User: What chemical problem does this site on the strawberry allergen Fra a 1.07 pose for an 85-residue minibinder?

Target: MGVFTYETEFTSVIPPPRLYKAFVLDTDNLIPKIAPQAVKSTELVQGDGGVGTIKKIHLGEGSEYSYVKHQIDGLDKDNFVYNYSIIEGDAIGDKVEKISYEIKLVASPSGGSIIKSTSHYHCKGEVEIKEEHVKAGKERAAGLFKIIENYLLGNPDAYN

Starting binder: GEEELTEEDIKLKLDEMTMRFIGEIMDFMKENLKIKSVTREDLDKLYDELAEKYEVKEIFDEKNAEKLKRILSKWIDVMLKVFEN

Folding the sequences together gives this model.
């Protein structure tokens, strides 16, 4: 059993408080609205939105098994920290037991945000994680942040 | 399997390509917001350019290539509606 760790960063022109409100605090309402191809809907199956909450996220068009369950592992509004785990879904099963994420938004010197993301793939046995799967996750995150950024730029009154 | 694409592999590639196209389209929109209006026709043309650039027809069969196009088309409609308000 092994844990494989990957680090990445994204950038945005949106400052951390506003980006955190949109991406983390209101994500369940915002993402289905602006990116229904990624997320169709989200329901809470356990908890009220705080740490320990389990969400069932119905993914967008294209898959009958297109749901994932996220568990919220940590929230820190003052330091813009959001930690969660994917505990069920297409990527979870025989090879991977869970994928945990640690996300922190940091103010950029140029006035926006640096989004620092660490992922931990908790693999079963001697399973090897294909680079393609890690890359797909990074591309998905990058796309979502770009959609959120453009929405916020086009809607200056949102999430102030 | 050693060299053959599973249904899961195809689904993963489709998801990756979808988000890649969205990123490219959002970058295009960001560069054009101040200079000129972007029309649906501009975005349809951009889609065709991206499909050629990323070799969609070489990677996907006809069914999945059409699925990608349909997903992006619906998302473009949503994006244009949301950003007009």
């Amino acid at each position: 059993m092994g844990v494989f760790t990957y680090e990445t960063e994204f950038t945005s022109v949106i400052p951390p408080p506003r980006l955190y409100k949109a991406f983390v605090l209101d994500t369940d309402n915002l993402i289905p609205k602006i990116a229904p191809q990624a997320v169709k809907s989200t329901e809470l199956v356990q908890g009220d939105g705080g740490v320990g909450t389990i969400k069932k996220i119905h993914l967008g068009e294209g898959s009958e098994y297109s749901y994932v369950k996220h568990q919220i592992d940590g929230l820190d509004k003052d330091n813009f920290v959001y930690n969660y785990s994917i505990i069920e879904g297409d990527a979870i099963g025989d090879k991977v037991e869970k994928i945990s994420y640690e996300i922190k938004l940091v103010a950029s010197p140029s006035g926006g945000s640096i989004i620092k993301s660490t992922s931990h793939y908790h693999c079963k046995g001697e399973v090897e994680i294909k680079e393609e799967h890690v890359k797909a996750g990074k591309e998905r995150a990058a796309g979502l942040f770009k959609i959120i950024e453009n929405y916020l730029l086009g809607n200056p009154d949102a999430y102030n | 399997g050693e060299e053959e694409l599973t249904e899961e592999d195809i689904k993963l590639k489709l998801d990756e390509m979808t988000m890649r196209f969205i990123g490219e389209i959002m970058d295009f929109m960001k560069e054009n917001l101040k200079i000129k209006s972007v029309t649906r026709e501009d975005l349809d043309k951009l889609y065709d350019e991206l499909a050629e650039k990323y070799e969609v027809k070489e990677i996907f069969d006809e069914k999945n290539a059409e699925k990608l196009k349909r997903i992006l088309s619906k998302w473009i409609d949503v994006m244009l509606k949301v950003f007009e308000n």

Advisor: The site mixes hydrophobic helix surface with polar loops and charges of both signs. A binder has to cover the greasy parts while compensating polar groups for the water they lose. All structures and binding effects here are computed, and none has been tested experimentally.

User: Each trial builds on the working design, the best so far. What does swapping binder tryptophan 75 to glutamine do?

Advisor: It is predicted to strengthen binding greatly and is kept. Both side chains rest against target Gln37 and Ile147, but glutamine adds hydrogen bonds to Gln37 and the target's Ile34 backbone. Satisfying these polar groups probably matters more than bulk.

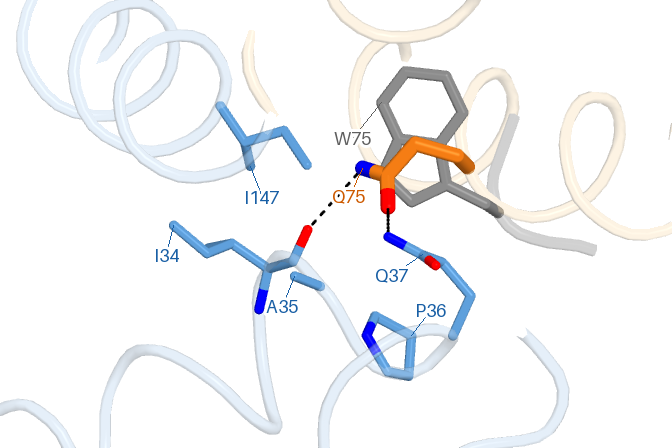
Tryptophan 75 (gray) to glutamine (orange), with target residues including Ile34, Gln37 and Ile147 in blue. Dashes in these pictures mark polar contacts in a single prediction; the text follows the consensus of the predictions, so the two can differ.

User: And aspartate 15 to glutamate?

Advisor: This comes out slightly ahead in the prediction and is carried forward. The longer side chain keeps the salt bridge to target Arg140, reaches Ser63 and hydrogen-bonds to the Glu64 backbone. Nearness to that target residue's negative charge may limit the gain.

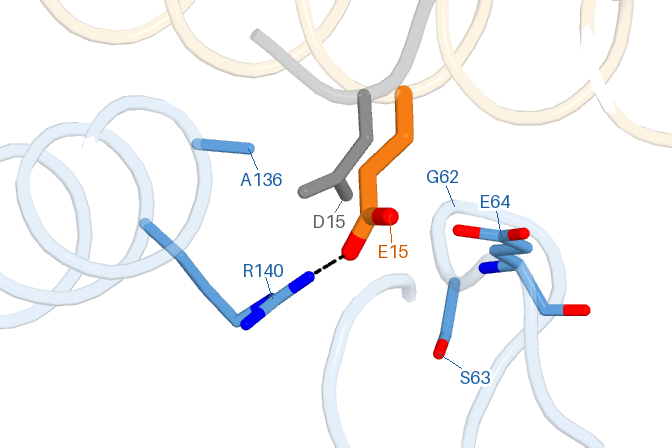
Aspartate 15 to glutamate, with target Ser63, Glu64 and Arg140.

User: What about lysine 57 to glutamate?

Advisor: The swap is predicted to be harmless but no help, so the working design stands. Neither side chain at this loop position makes lasting contact with the target.

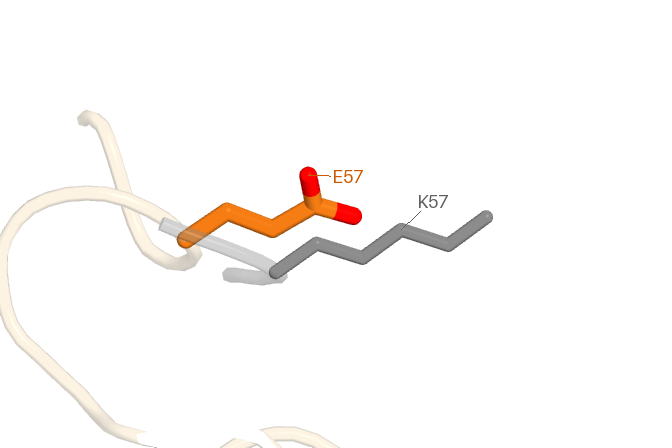
Lysine 57 to glutamate, with no target residue near enough to show.

User: Glutamate 8 to alanine?

Advisor: Predicted binding is about the same, and glutamate stays. Alanine removes a negative charge near target Glu64, but that repulsion apparently costs little.

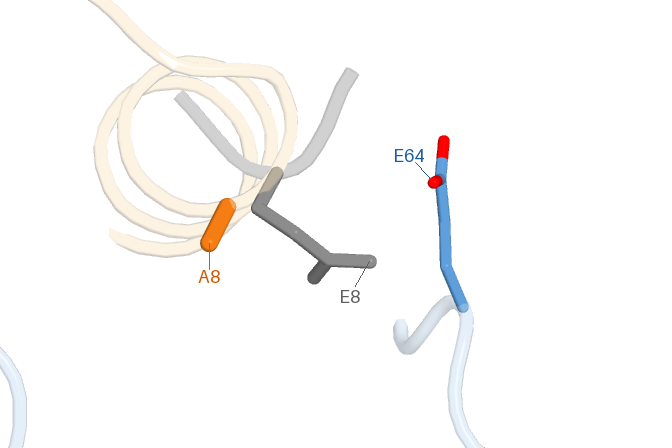
Glutamate 8 to alanine, with target Glu64.

User: How does lysine 30 to leucine fare?

Advisor: It is expected to hurt badly and is dropped. Lysine, on the binder's first helix, forms a salt bridge with target Glu149. Leucine touches target Leu153 instead, which seems a poor substitute for the charge pair.

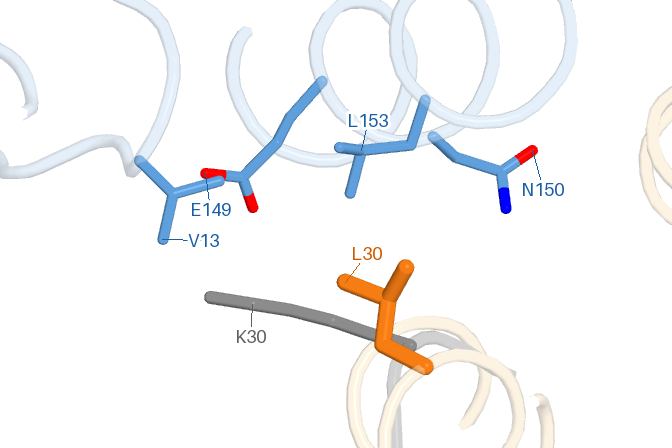
Lysine 30 to leucine, with target Glu149 and Leu153.

User: What if aspartate 9 to glutamate, aspartate 61 to serine and valine 78 to glutamate come together?

Advisor: The set comes out behind in the prediction and is not kept. Binder Glu9 gains a salt bridge to target Lys130, while binder position 61 stays out of contact. Val78 sat against target Ile34 and Pro36, whereas its replacement only grazes Lys33 and Ile34. No single swap can be blamed.

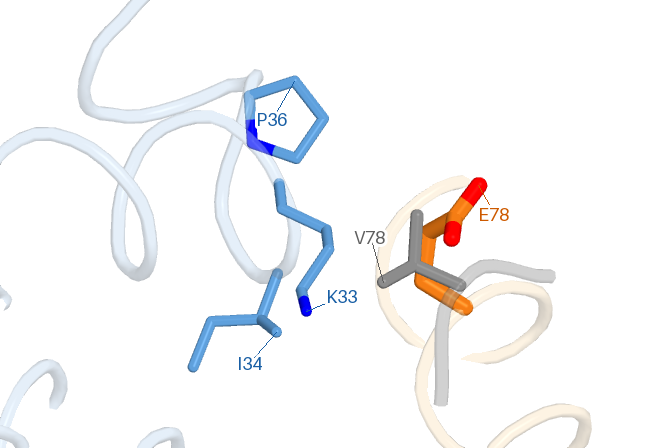
Valine 78 to glutamate, with target Lys33, Ile34 and Pro36.

User: And glutamate 16 to serine, methionine 19 to tryptophan and valine 78 to tyrosine?

Advisor: Together they are predicted to be helpful, and all join the working design. Trp19 retains methionine's contacts with target Glu139, Arg140 and Gly143 and adds Ala38, Leu144 and Ile147. Glycine's lack of a side chain plausibly leaves room for the ring. Binder Ser16 settles against target Ala136, which glutamate only brushed, and Tyr78 touches target Pro36 but loses Ile34. The tryptophan is an appealing explanation, though this trial does not isolate it.

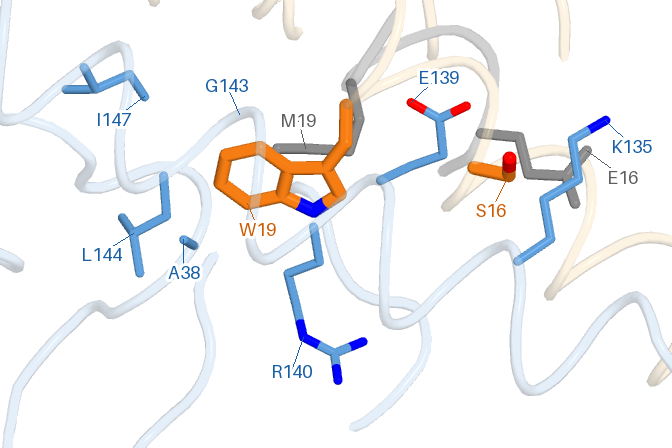
Methionine 19 to tryptophan and glutamate 16 to serine, with target Ala38, Glu139, Arg140, Gly143, Leu144 and Ile147.

User: Isoleucine 22 to tyrosine?

Advisor: The prediction is essentially level, so isoleucine remains. Both lean on target Ile147, and the larger ring finds no new partner.

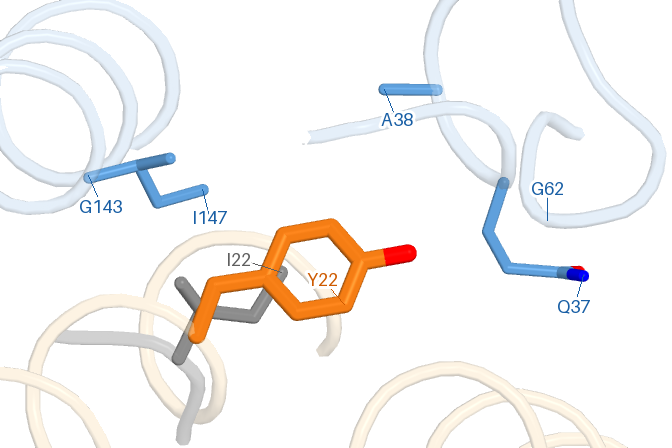
Isoleucine 22 to tyrosine, with target Gln37, Gly143 and Ile147.

User: What does tyrosine 78 to glutamate do?

Advisor: It is expected to help and is adopted. Either residue lies against target Pro36, so the local contacts don't explain the gain, although elsewhere binder Ser16 acquires a hydrogen bond to target Glu139. Glu78 was also in the earlier losing trio, so a group's result need not describe each member.

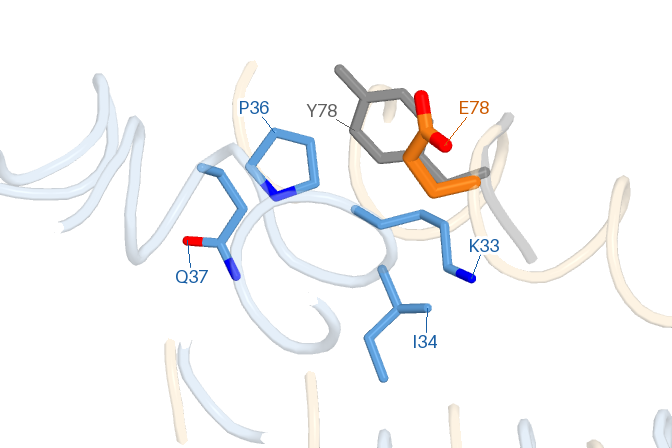
Tyrosine 78 to glutamate, with target Lys33, Pro36 and Gln37.

User: Aspartate 27 to glutamine?

Advisor: This is predicted to weaken binding sharply, so aspartate stays. Its salt bridge with target Lys146 disappears, and neutral glutamine hardly meets that lysine. The negative charge appears to be what counts.

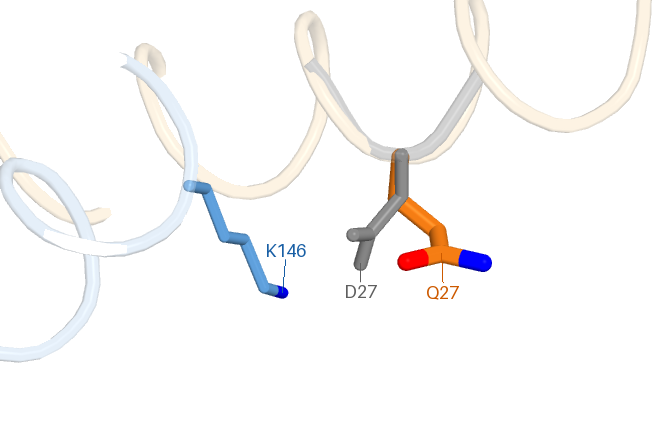
Aspartate 27 to glutamine, with target Lys146.

User: How about methionine 26 to glutamine?

Advisor: No real change is predicted, and methionine is retained. Glutamine covers the same target residues, Lys146, Ile147 and Asn150, and adds a hydrogen bond to Asn150. The cost of partly burying an amide may cancel that benefit.

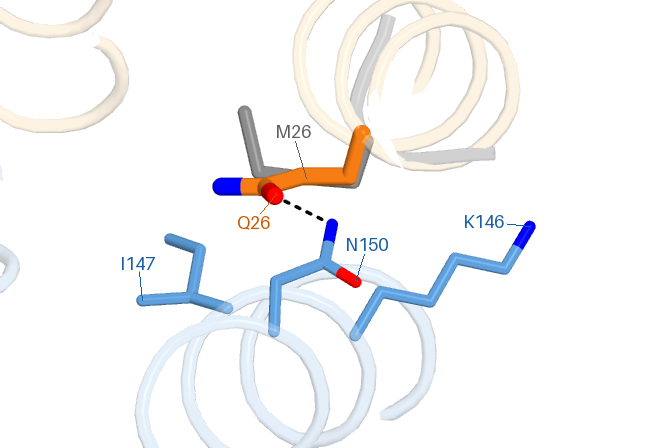
Methionine 26 to glutamine, with target Lys146, Ile147 and Asn150.

User: Lysine 30 to isoleucine?

Advisor: It comes out far behind in the prediction and is discarded. Isoleucine still touches target Glu149 and Leu153 but cannot form the salt bridge. As with leucine, hydrophobic contact seems unable to replace the positive charge.

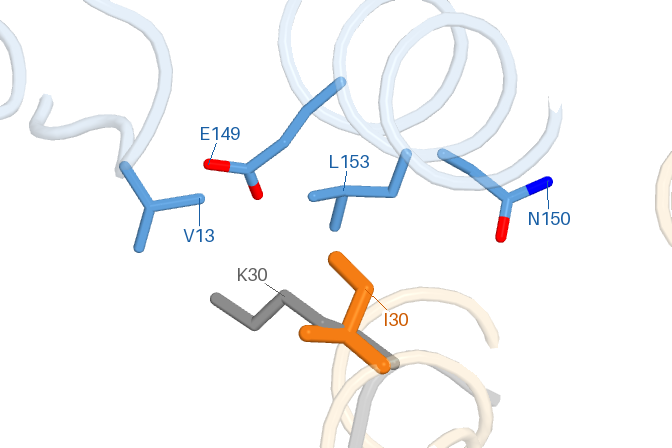
Lysine 30 to isoleucine, with target Glu149 and Leu153.

User: And glutamine 75 to serine?

Advisor: Serine is predicted to be harmless, without earning a place in the working design. It gives up the bond to the target's Ile34 backbone and the contact with Ile147 but still hydrogen-bonds to Gln37. One polar link to this loop may be enough.

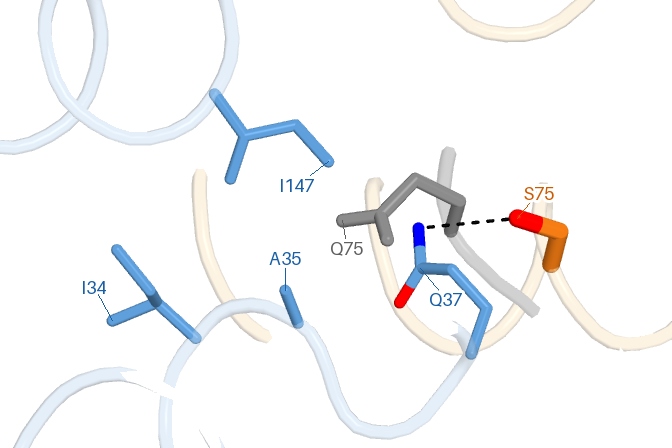
Glutamine 75 to serine, with target Ile34, Gln37 and Ile147.

User: What about leucine 33 to asparagine with glutamine 75 to tyrosine?

Advisor: The pair is predicted to strengthen binding, and both are kept. Tyr75 lies against target Gln37 and Ala38, trading glutamine's hydrogen bonds for one to the Ala38 backbone. Binder position 33 has no stable target contact before or after. The binder also shifts, and its Ile35 meets target Asn150 and Leu153, so neither swap can take sole credit.

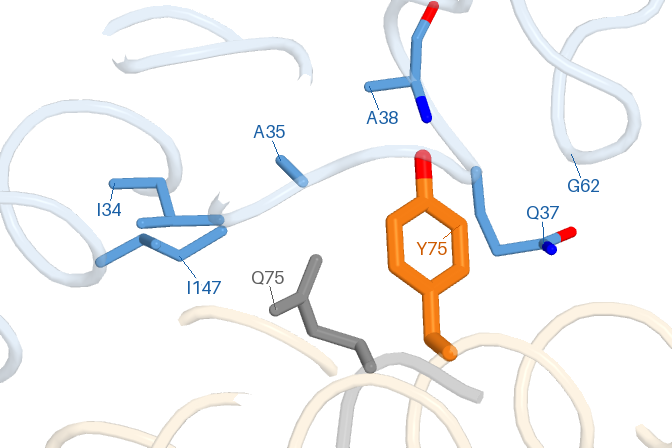
Glutamine 75 to tyrosine, with target Ile34, Gln37 and Ala38.

User: Leucine 12 to lysine, methionine 26 to serine and isoleucine 35 to histidine?

Advisor: This combination is expected to hurt and is set aside. Lys12 gains hydrogen bonds to target His133 and Glu64 but loses leucine's contact with Glu132. Ser26 keeps only its backbone bond to target Asn150, and His35 loses isoleucine's hold on target Asn150 and Leu153. Lost packing is a plausible cause, but three swaps and a shift in the binder's placement leave that uncertain.

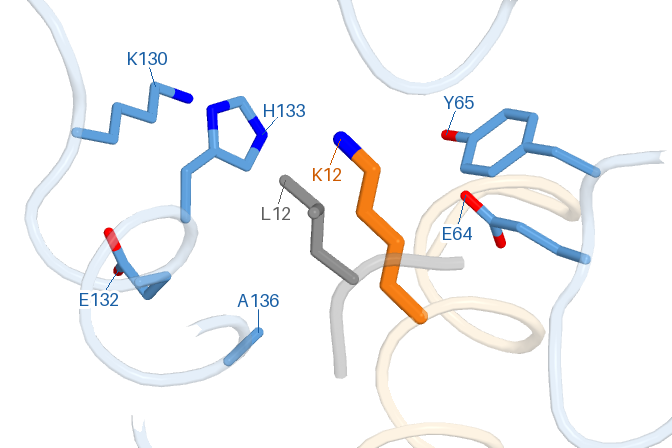
Leucine 12 to lysine, with target Glu64, Glu132 and His133.

User: Phenylalanine 83 to tryptophan?

Advisor: The two come out about even in the prediction, so phenylalanine stays. Tryptophan keeps the contacts with target Asn150 and Tyr151, reaches Ile34 and Ile147, and hydrogen-bonds to the Ile34 backbone. The contacts don't explain why this brings no gain.

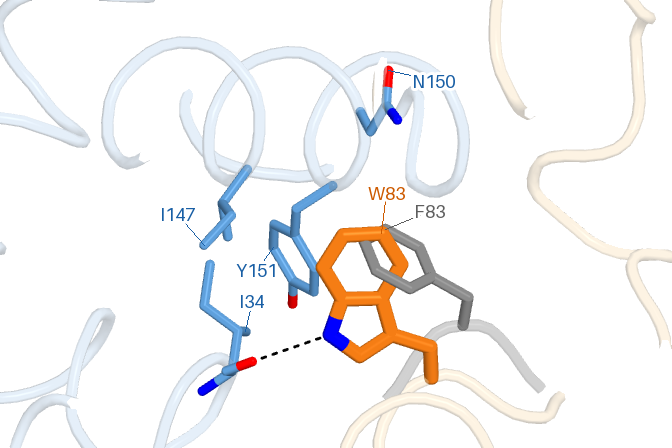
Phenylalanine 83 to tryptophan, with target Ile34, Ile147, Asn150 and Tyr151.

User: Which design is best overall?

Advisor: The working design carrying Glu15, Ser16, Trp19, Asn33, Tyr75 and Glu78 comes out far ahead of the start in the prediction, with a confidently modelled interface.

Final binder: GEEELTEEDIKLKLESMTWRFIGEIMDFMKENNKIKSVTREDLDKLYDELAEKYEVKEIFDEKNAEKLKRILSKYIDEMLKVFEN

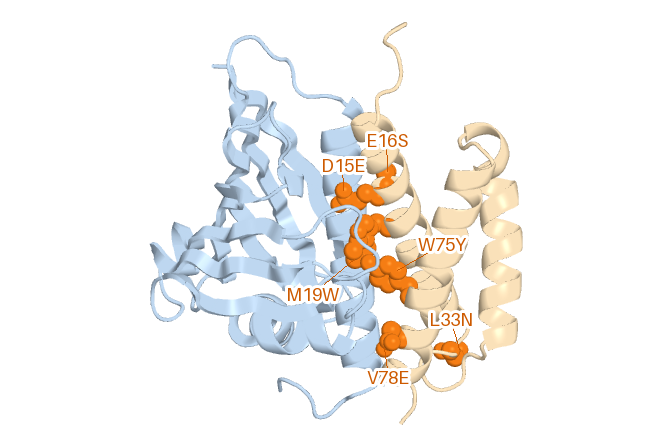
The final complex, with the target pale blue, the binder pale orange and side chains that differ from the start as orange spheres.

User: So what does this target want from a binder?

Advisor: The predictions most clearly favor two charges on the binder's first helix: negative at 27 for target Lys146, and positive at 30 for target Glu149. Glutamate at 15, facing target Arg140, is slightly preferred to aspartate.

Between these charges, the favored designs place a large aromatic at 19 over target Gly143 and Leu144, a small residue at 16, and a side chain at 26 long enough to cover target Ile147. These preferences rest largely on grouped swaps.

On the third helix, the predictions favor a residue at 75 that hydrogen-bonds to the target loop around Gln37 and Ala38, as glutamine, serine and tyrosine do. At 78 they prefer glutamate to tyrosine.

They argue against neutralizing binder positions 27 or 30, and against keeping tryptophan at 75. Extra bulk at 22 or 83 brings no predicted benefit.